Side-chain swaps in a nanobody designed against ribonuclease VapC

The target was ribonuclease VapC: MKYLVDTNVWLELLLDRERAESVRAFLDHHAGHDLALTEFSLYPIGLILTRLDKGVLFAEFIHDVFLNAGVRRLVLDAEHLSRIPAVMSQFHLDFDDAYQYVAAEAHDLVLVSFDADFDRTERGRSTPEQVVKRPSEEA

The starting nanobody, numbered sequentially along its chain, was: QLQLVESGGGLVQAGGSLRLSCTASGSYNVVGWFRQGPGKEREFVAVINVDEGIIYYVDSVKGRFTISRDNAKNTLYLQMNSLKSEDTAVYYCAAGDRGQNGSMAYWGKGTRVTVSS

Folding the sequences together gives this model.
């Protein structure tokens, strides 16, 4: 596992939004077992897609991500969950962002996100474009 | 190796002002100031995303602190006005490249700011 893919990145692709092609390029560039998503991300993805009458797309997403690609599903234990309030205070993150930050920290993952709020954190984030354009060879 | 050299810390009275400087030996796409008060976790103070041109401030310093850069000198500044006792901390300059790692990989040694009442 190398990358934790944030909720907003998945939704960008699933809703065919402006940056969907950059997300697709990122996902095609990496093996599925190097990617992770949190169980926490599945809740808003499922809610949004089913509210839009896209329940079939949600089921296809689950099959493609976990069964076909082998993306790792992450769940925080109680010890890591208890760190969330401290992270919220340290970096002025909301609960959702702090959950993702703690997950990335616990597994030493690069957080892939469109949310610029992570820029004020020590671990930070990368966009899908930045990861594709900047392999490990840059100083 | 990116090196960061900080200066400008000291003792100042509440309501006073102080300016911190941080000179970098190389390039970065994110840079900022963090602080750690006694017995507290290190927190962000002000951060610049150079590529997007976005500046963040922690709420407690908005309107009082100003982060800026002199690109010709590769120097980061933090102008701190209307200082309060709760601003007492060790202030660190930090920088990173958000492309590969995403993290603030480079840190200065820190400079102490003490605000007396």
């Amino acid at each position: 596992m190398k990358y934790l893919v944030d909720t907003n990145v998945w939704l960008e692709l699933l809703l065919d939004r402006e940056r969907a092609e950059s997300v697709r390029a990122f996902l095609d560039h990496h093996a599925g077992h190097d990617l992770a998503l949190t169980e926490f991300s599945l809740y808003p993805i499922g809610l949004i897609l089913t509210r839009l009458d896209k329940g079939v797309l949600f089921a296809e997403f689950i099959h493609d991500v976990f069964l076909n690609a082998g993306v790792r599903r992450l769940v925080l234990d109680a010890e890591h969950l208890s760190r969330i309030p401290a992270v919220m205070s340290q970096f002025h993150l909301d609960f959702d962002d702090a959950y993702q930050y703690v997950a990335a920290e616990a597994h030493d993952l690069v957080l892939v996100s469109f949310d610029a709020d992570f820029d004020r954190t020590e671990r930070g984030r990368s966009t899908p474009e930045q990861v594709v354009k900047r392999p490990s060879e840059e100083a | 190796q990116l090196q960061l050299v900080e200066s400008g810390g000291g003792l100042v009275q509440a309501g006073g002002s102080l300016r911190l400087s941080c000179t970098a030996s190389g390039s970065y796409n994110v840079v900022g100031w963090f602080r750690q008060g006694p017995g507290k976790e290190r927190e962000f103070v002000a951060v610049i995303n150079v590529d997007e041109g976005i500046i963040y401030y922690v709420d407690s310093v908005k309107g009082r602190f100003t982060i800026s850069r002199d690109n010709a000198k590769n120097t980061l500044y933090l102008q701190m006005n209307s200082l309060k006792s709760e601003d007492t901390a060790v202030y660190y300059c930090a920088a990173g490249d958000r492309g590969q790692n995403g993290s603030m990989a480079y840190w200065g040694k820190g400079t102490r700011v003490t605000v007396s009442s």

Every structure and binding effect described here was predicted by computation, not measured.

The first variant swapped Gly102 to Asp and Ser103 to Thr. Gly102 had grazed target residues Arg123 through Ser126, and Ser103 had rested on Arg123, sharing a backbone hydrogen bond. Predicted affinity fell. No reliable pose emerged, leaving the cause unclear, and the starting design remained the incumbent.

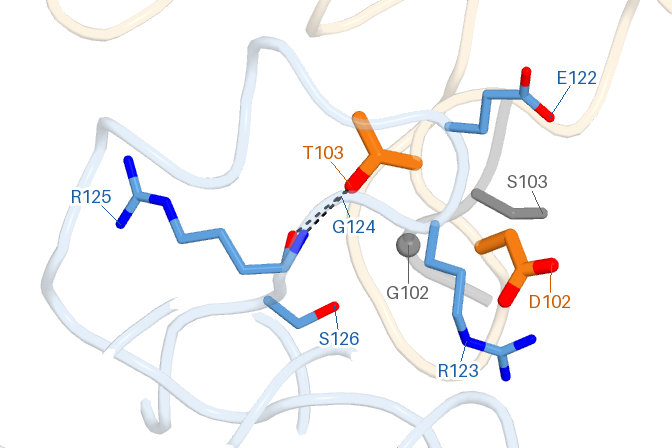
Gly102 to Asp and Ser103 to Thr near target Arg123 and Arg125, with old side chains gray, new ones orange and target residues blue. Here and below, any dashes link polar atoms that lie close in one sampled model; the text follows the consensus of the predictions, so the two can differ.

Glu52 to Asp was paired with Gly99 to Tyr. Glu52 had formed a salt bridge with target Arg125, while Gly99 brushed target Gln130 and Arg134. The variant was a poorer predicted binder and could not be placed confidently. Tyrosine may have been too bulky to replace glycine.

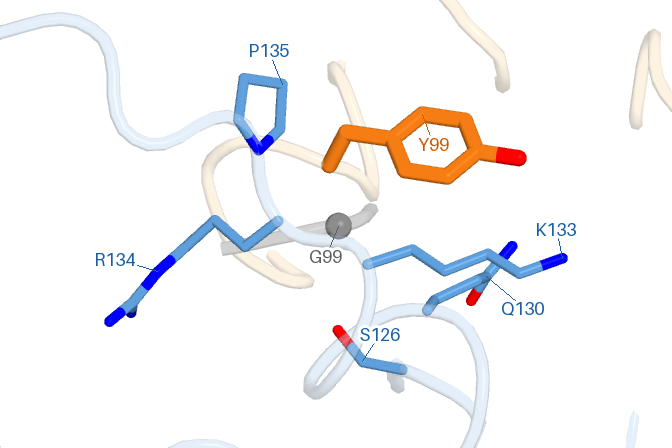
Gly99 to Tyr near target Gln130 and Arg134.

Next came Val30 to Met and Arg98 to Lys. Val30 had skimmed target Asp119, whereas Arg98 hydrogen-bonded to that residue's backbone and contacted target Gly124 and Ser126. The predicted effect was negative, with no dependable pose. Lysine keeps the charge but perhaps could not reproduce arginine's hydrogen bonding.

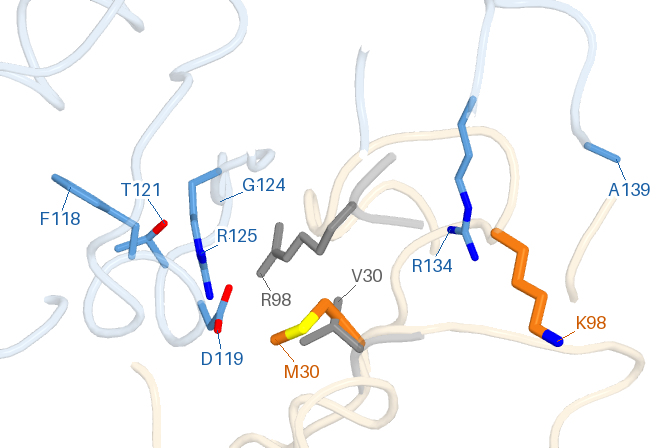
Arg98 to Lys and Val30 to Met, overlaid on the incumbent's pose near target Asp119 and Gly124.

Arg98 to Pro, Gly99 to Asp and Gln100 to Tyr altered the same arginine and two neighbors that lightly touched target Arg134. Predicted affinity dropped, and the pose was uncertain. Proline, which donates no hydrogen bonds, may also have distorted the loop.

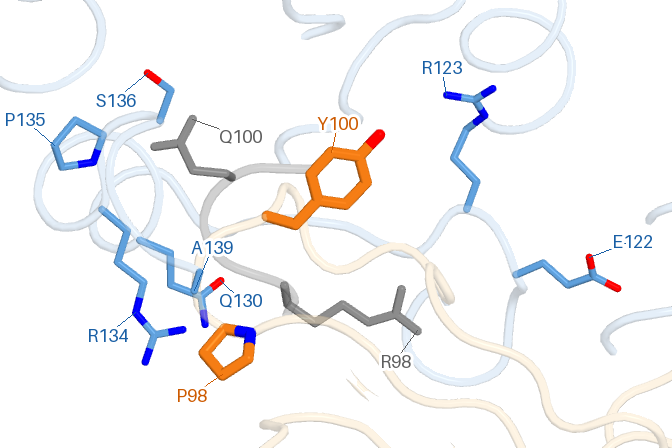
Arg98 to Pro and Gln100 to Tyr, overlaid on the incumbent's pose near target Gln130 and Arg134.

Tyr56 to Phe was then combined with Gln100 to Tyr. Tyr56 had lain against target Ala116 and Arg120, hydrogen-bonding to the Ala116 backbone; Gln100 had grazed target Ser126 and Arg134. Predicted affinity rose, making this the incumbent. Phe56 lost the hydrogen bond but extended its packing to target Asp117, and the Tyr100 backbone bonded to Arg134. Either change could have helped.

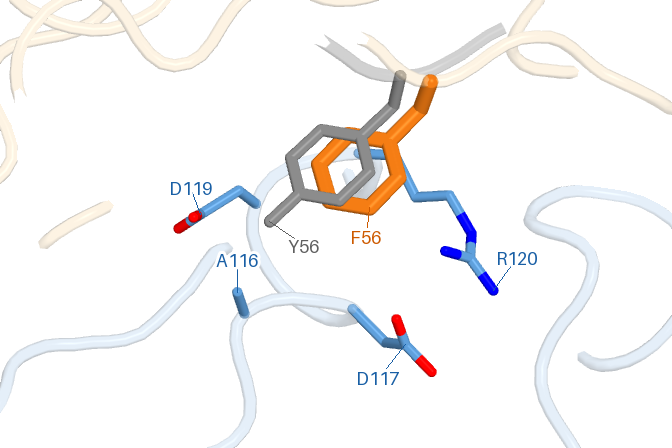
Tyr56 to Phe near target Ala116, Asp117 and Arg120.

Phe56 to Trp enlarged the ring lying on target Ala116, Asp117 and Arg120, and Gly99 to Tyr added one beside target Gln130. The variant was predicted to bind more weakly. Trp56 traded Asp117 for target Asp119, Tyr99 leaned on Gln130, and binder Phe34 lost target Phe91. The added bulk may have shifted the nanobody.

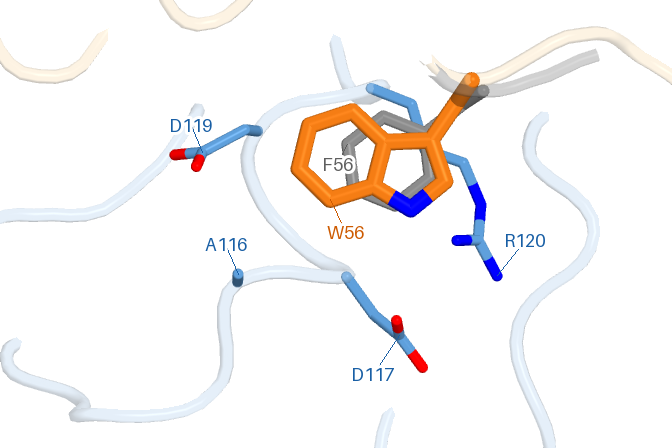
Phe56 to Trp near target Ala116, Asp119 and Arg120.

Asn49 to Asp, Arg98 to Ser and Met104 to Thr followed. Asn49 had hydrogen-bonded to target Asp119, Arg98 had formed a salt bridge with it, and Met104 had paired backbones with target Glu122. Predicted affinity fell sharply. No credible pose was found, but adding an acid and removing a base beside Asp119 plausibly caused repulsion.

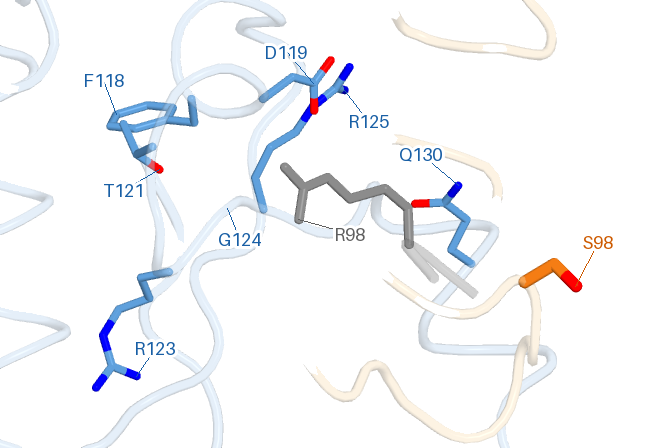
Arg98 to Ser, overlaid on the incumbent's pose near target Asp119 and Gly124.

Val47 to Asp and Asn49 to Arg replaced residues touching target Arg120 and Asp119, respectively. The predicted effect was strongly negative, and the pose was unresolved. Although both new charges looked complementary, the interface may have lacked the room or water access they needed.

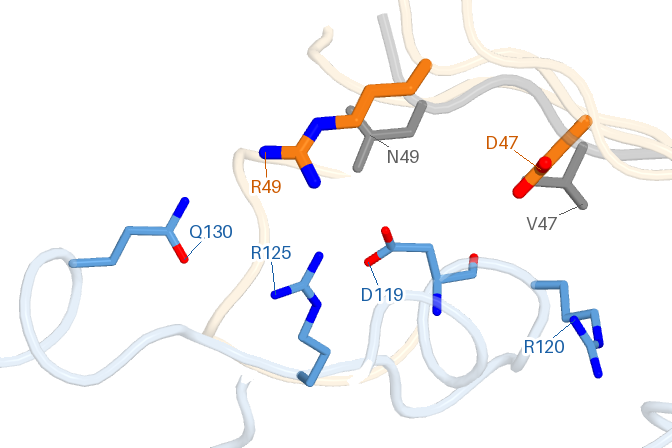
Asn49 to Arg and Val47 to Asp, overlaid on the incumbent's pose near target Asp119 and Arg120.

Another variant carried Arg98 to His, Gly99 to Glu and Ser103 to Asp. Arg98 had engaged target Asp119, Gly99 had brushed target Arg134, and Ser103 had bonded to target Arg123. It was a much poorer predicted binder and lacked a convincing pose. Losing the salt bridge while making the loop more acidic was a possible cause.

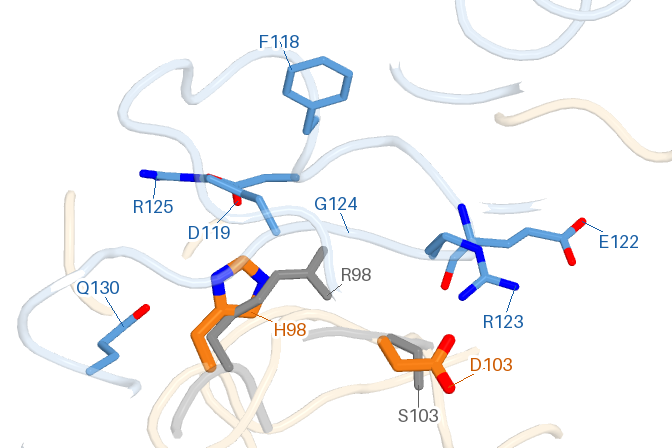
Arg98 to His and Ser103 to Asp near target Asp119, Glu122 and Arg123.

Tyr100 to Gln, a reversion, accompanied Gly102 to Ser. Tyr100 had bonded through its backbone to target Arg134, and Gly102 had only skirted target Arg123 through Ser126. This variant was predicted to bind more tightly and became the incumbent. Ser102 hydrogen-bonded to target Asp119 and the Arg125 backbone, and binder Asn101 gained a bond to Ser126. Since Gln100 made little contact, the serine may have helped by anchoring the loop, though it was not tested alone.

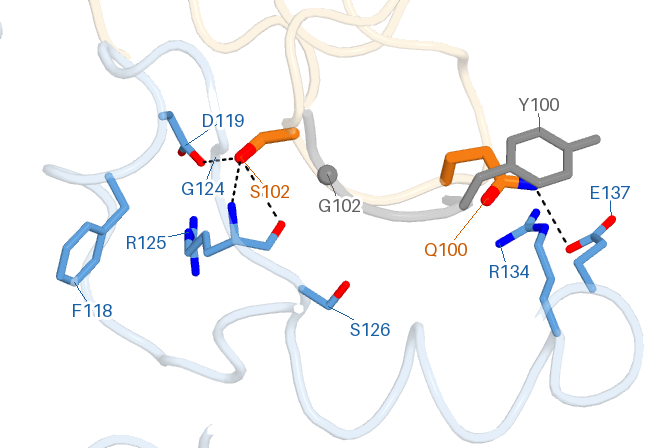
Gly102 to Ser and Tyr100 to Gln near target Asp119, Arg125 and Arg134.

Glu52 to Ile, Ser103 to Gln and Met104 to Tyr came together. Glu52 had paired with target Arg125, and the other two had bonded to the backbone of target Glu122. Predicted affinity fell steeply, leaving no trustworthy pose. Larger side chains at 103 and 104 may have crowded the loop.

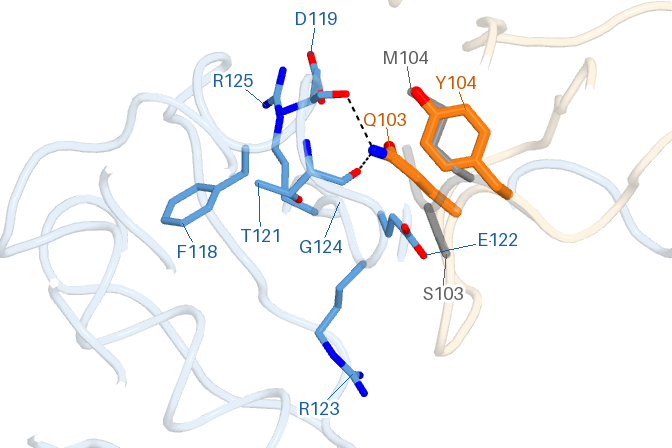
Ser103 to Gln and Met104 to Tyr near target Glu122 and Arg123.

Gly99 to Glu and Met104 to Val changed residues whose backbones bonded to target Arg134 and Glu122, respectively. The variant was predicted to bind far more weakly. Both bonds survived, and Glu99 even added a salt bridge with Arg134, so local contacts did not explain the result. Elsewhere, binder Phe34 lost target Phe91 and Thr121, and binder Glu41 lost target Gln90, suggesting a looser fit of the framework.

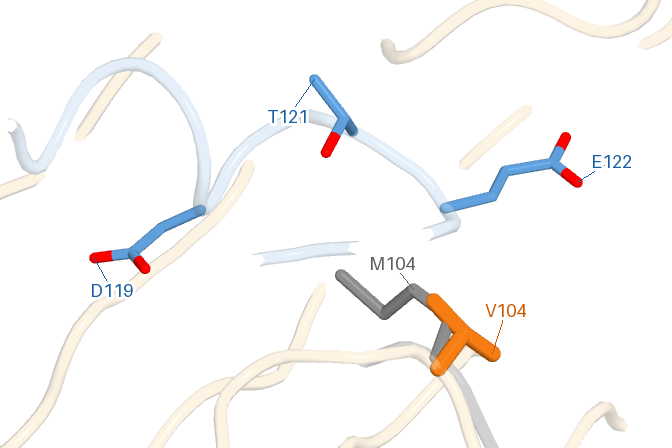
Met104 to Val near target Thr121 and Glu122.

Asn49 to Ser, Glu52 to Gln and Ser102 to Trp altered residues that together held target Asp119 and Arg125. The predicted effect was large and negative, and no pose was reliable. Tryptophan probably could not fit where serine had, while the other swaps may have weakened the polar network.

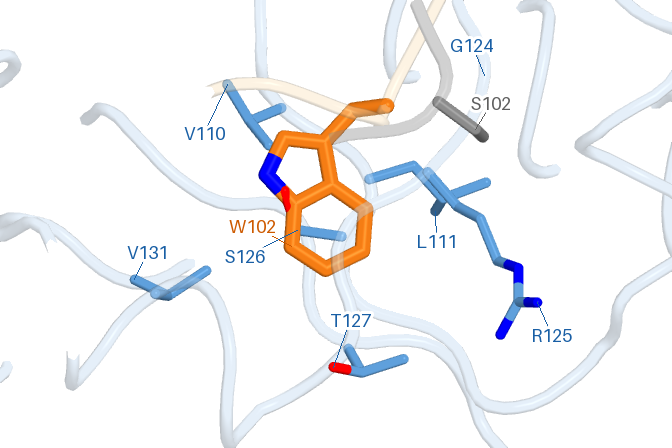
Ser102 to Trp, overlaid on the incumbent's pose near target Arg125 and Ser126.

Val31 to Ile, Phe56 to Gln and Gly99 to Ser were tried next. Val31 had made no lasting contact, Phe56 had covered target Ala116, Asp117 and Arg120, and Gly99 had bonded to target Arg134. The predicted effect was positive, and all three swaps entered the incumbent. Gln56 hydrogen-bonded to Arg120 and the Ala116 backbone, plausibly suiting this polar patch better than a ring. Ile31 and Ser99 had no stable target contacts but may have acted indirectly, as the backbone of binder Arg98 now bonded to Arg134 and binder Val47 moved from Arg120 to target Asp119.

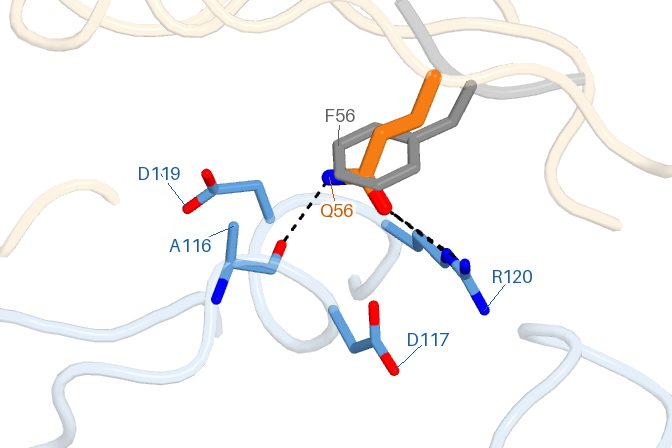
Phe56 to Gln near target Ala116 and Arg120.

Val47 to Lys, Glu52 to Arg and Ser103 to Arg replaced partners of target Asp119, Arg125 and Arg123, respectively. The result was a far poorer predicted binder with no settled pose. This arginine-rich surface probably repelled the added positive charge.

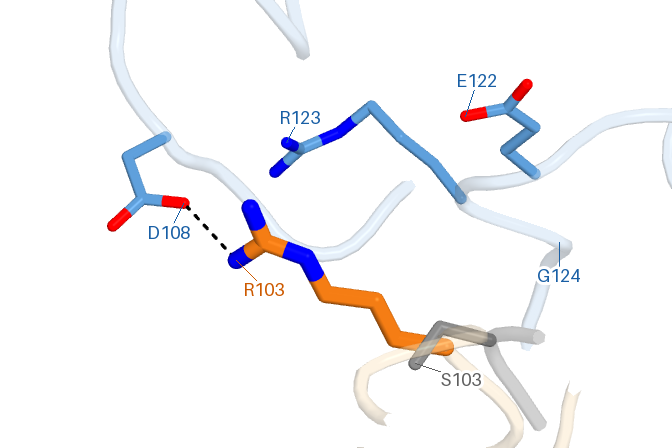
Ser103 to Arg near target Glu122 and Arg123.

Glu52 to Asp and Met104 to Ser shortened the partners of target Arg125 and Glu122. Predicted affinity was essentially unchanged, and the incumbent stayed. Asp52 lost the salt bridge, and Ser104 made no persistent contact. Relief of repulsion between Glu52 and target Asp119 may have compensated, along with new packing of binder Val30 on Asp119 and binder Phe34 on target Thr121.

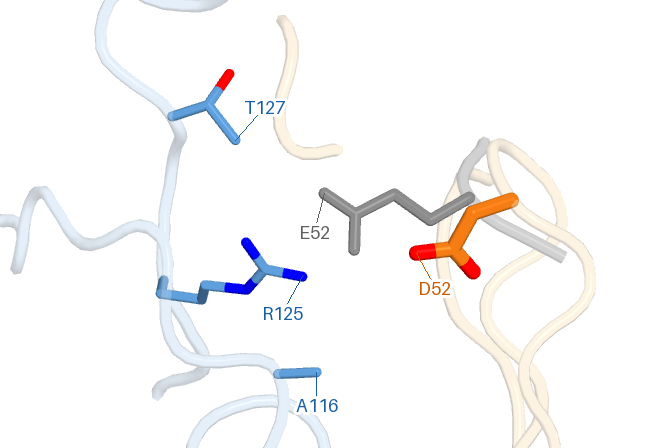
Glu52 to Asp near target Arg125.

The best design differed from the start by Val31 to Ile, Tyr56 to Gln, Gly99 to Ser and Gly102 to Ser. It had a confidently modelled interface and was predicted to bind far more tightly than the start. Its sequence was: QLQLVESGGGLVQAGGSLRLSCTASGSYNVIGWFRQGPGKEREFVAVINVDEGIIQYVDSVKGRFTISRDNAKNTLYLQMNSLKSEDTAVYYCAAGDRSQNSSMAYWGKGTRVTVSS

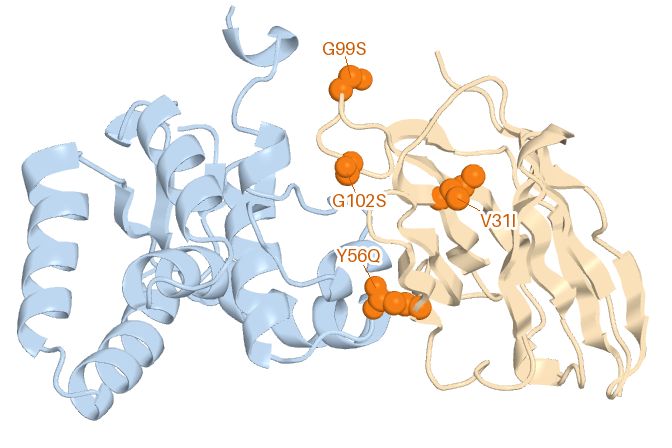
The final complex, with the target pale blue, the binder pale orange and side chains differing from the start as orange spheres.

Overall, the predictions favored a binder whose framework carried much of the interface. Binder Phe34 and Phe44 lay against target Phe91, binder Arg42 and Trp107 met target Glu122, and binder Val58 and Asp59 met target His92. Against target Ala116 through Arg120, the preferred binder residues were uncharged: a compact valine at 47 and hydrogen-bonding amides at 49 and 56. In the binder's long loop, the predictions favored arginine at 98 and small serines at 99, 102 and 103, although the Ser102 bonds did not persist in the final model. Binder Glu52 and Met104 tolerated being shortened together. Changes to avoid were bulk or acidity at 99, 102 and 103, charge at 47 and 49, and loss of Arg98. Because swaps always came in groups, each preference remained an inference.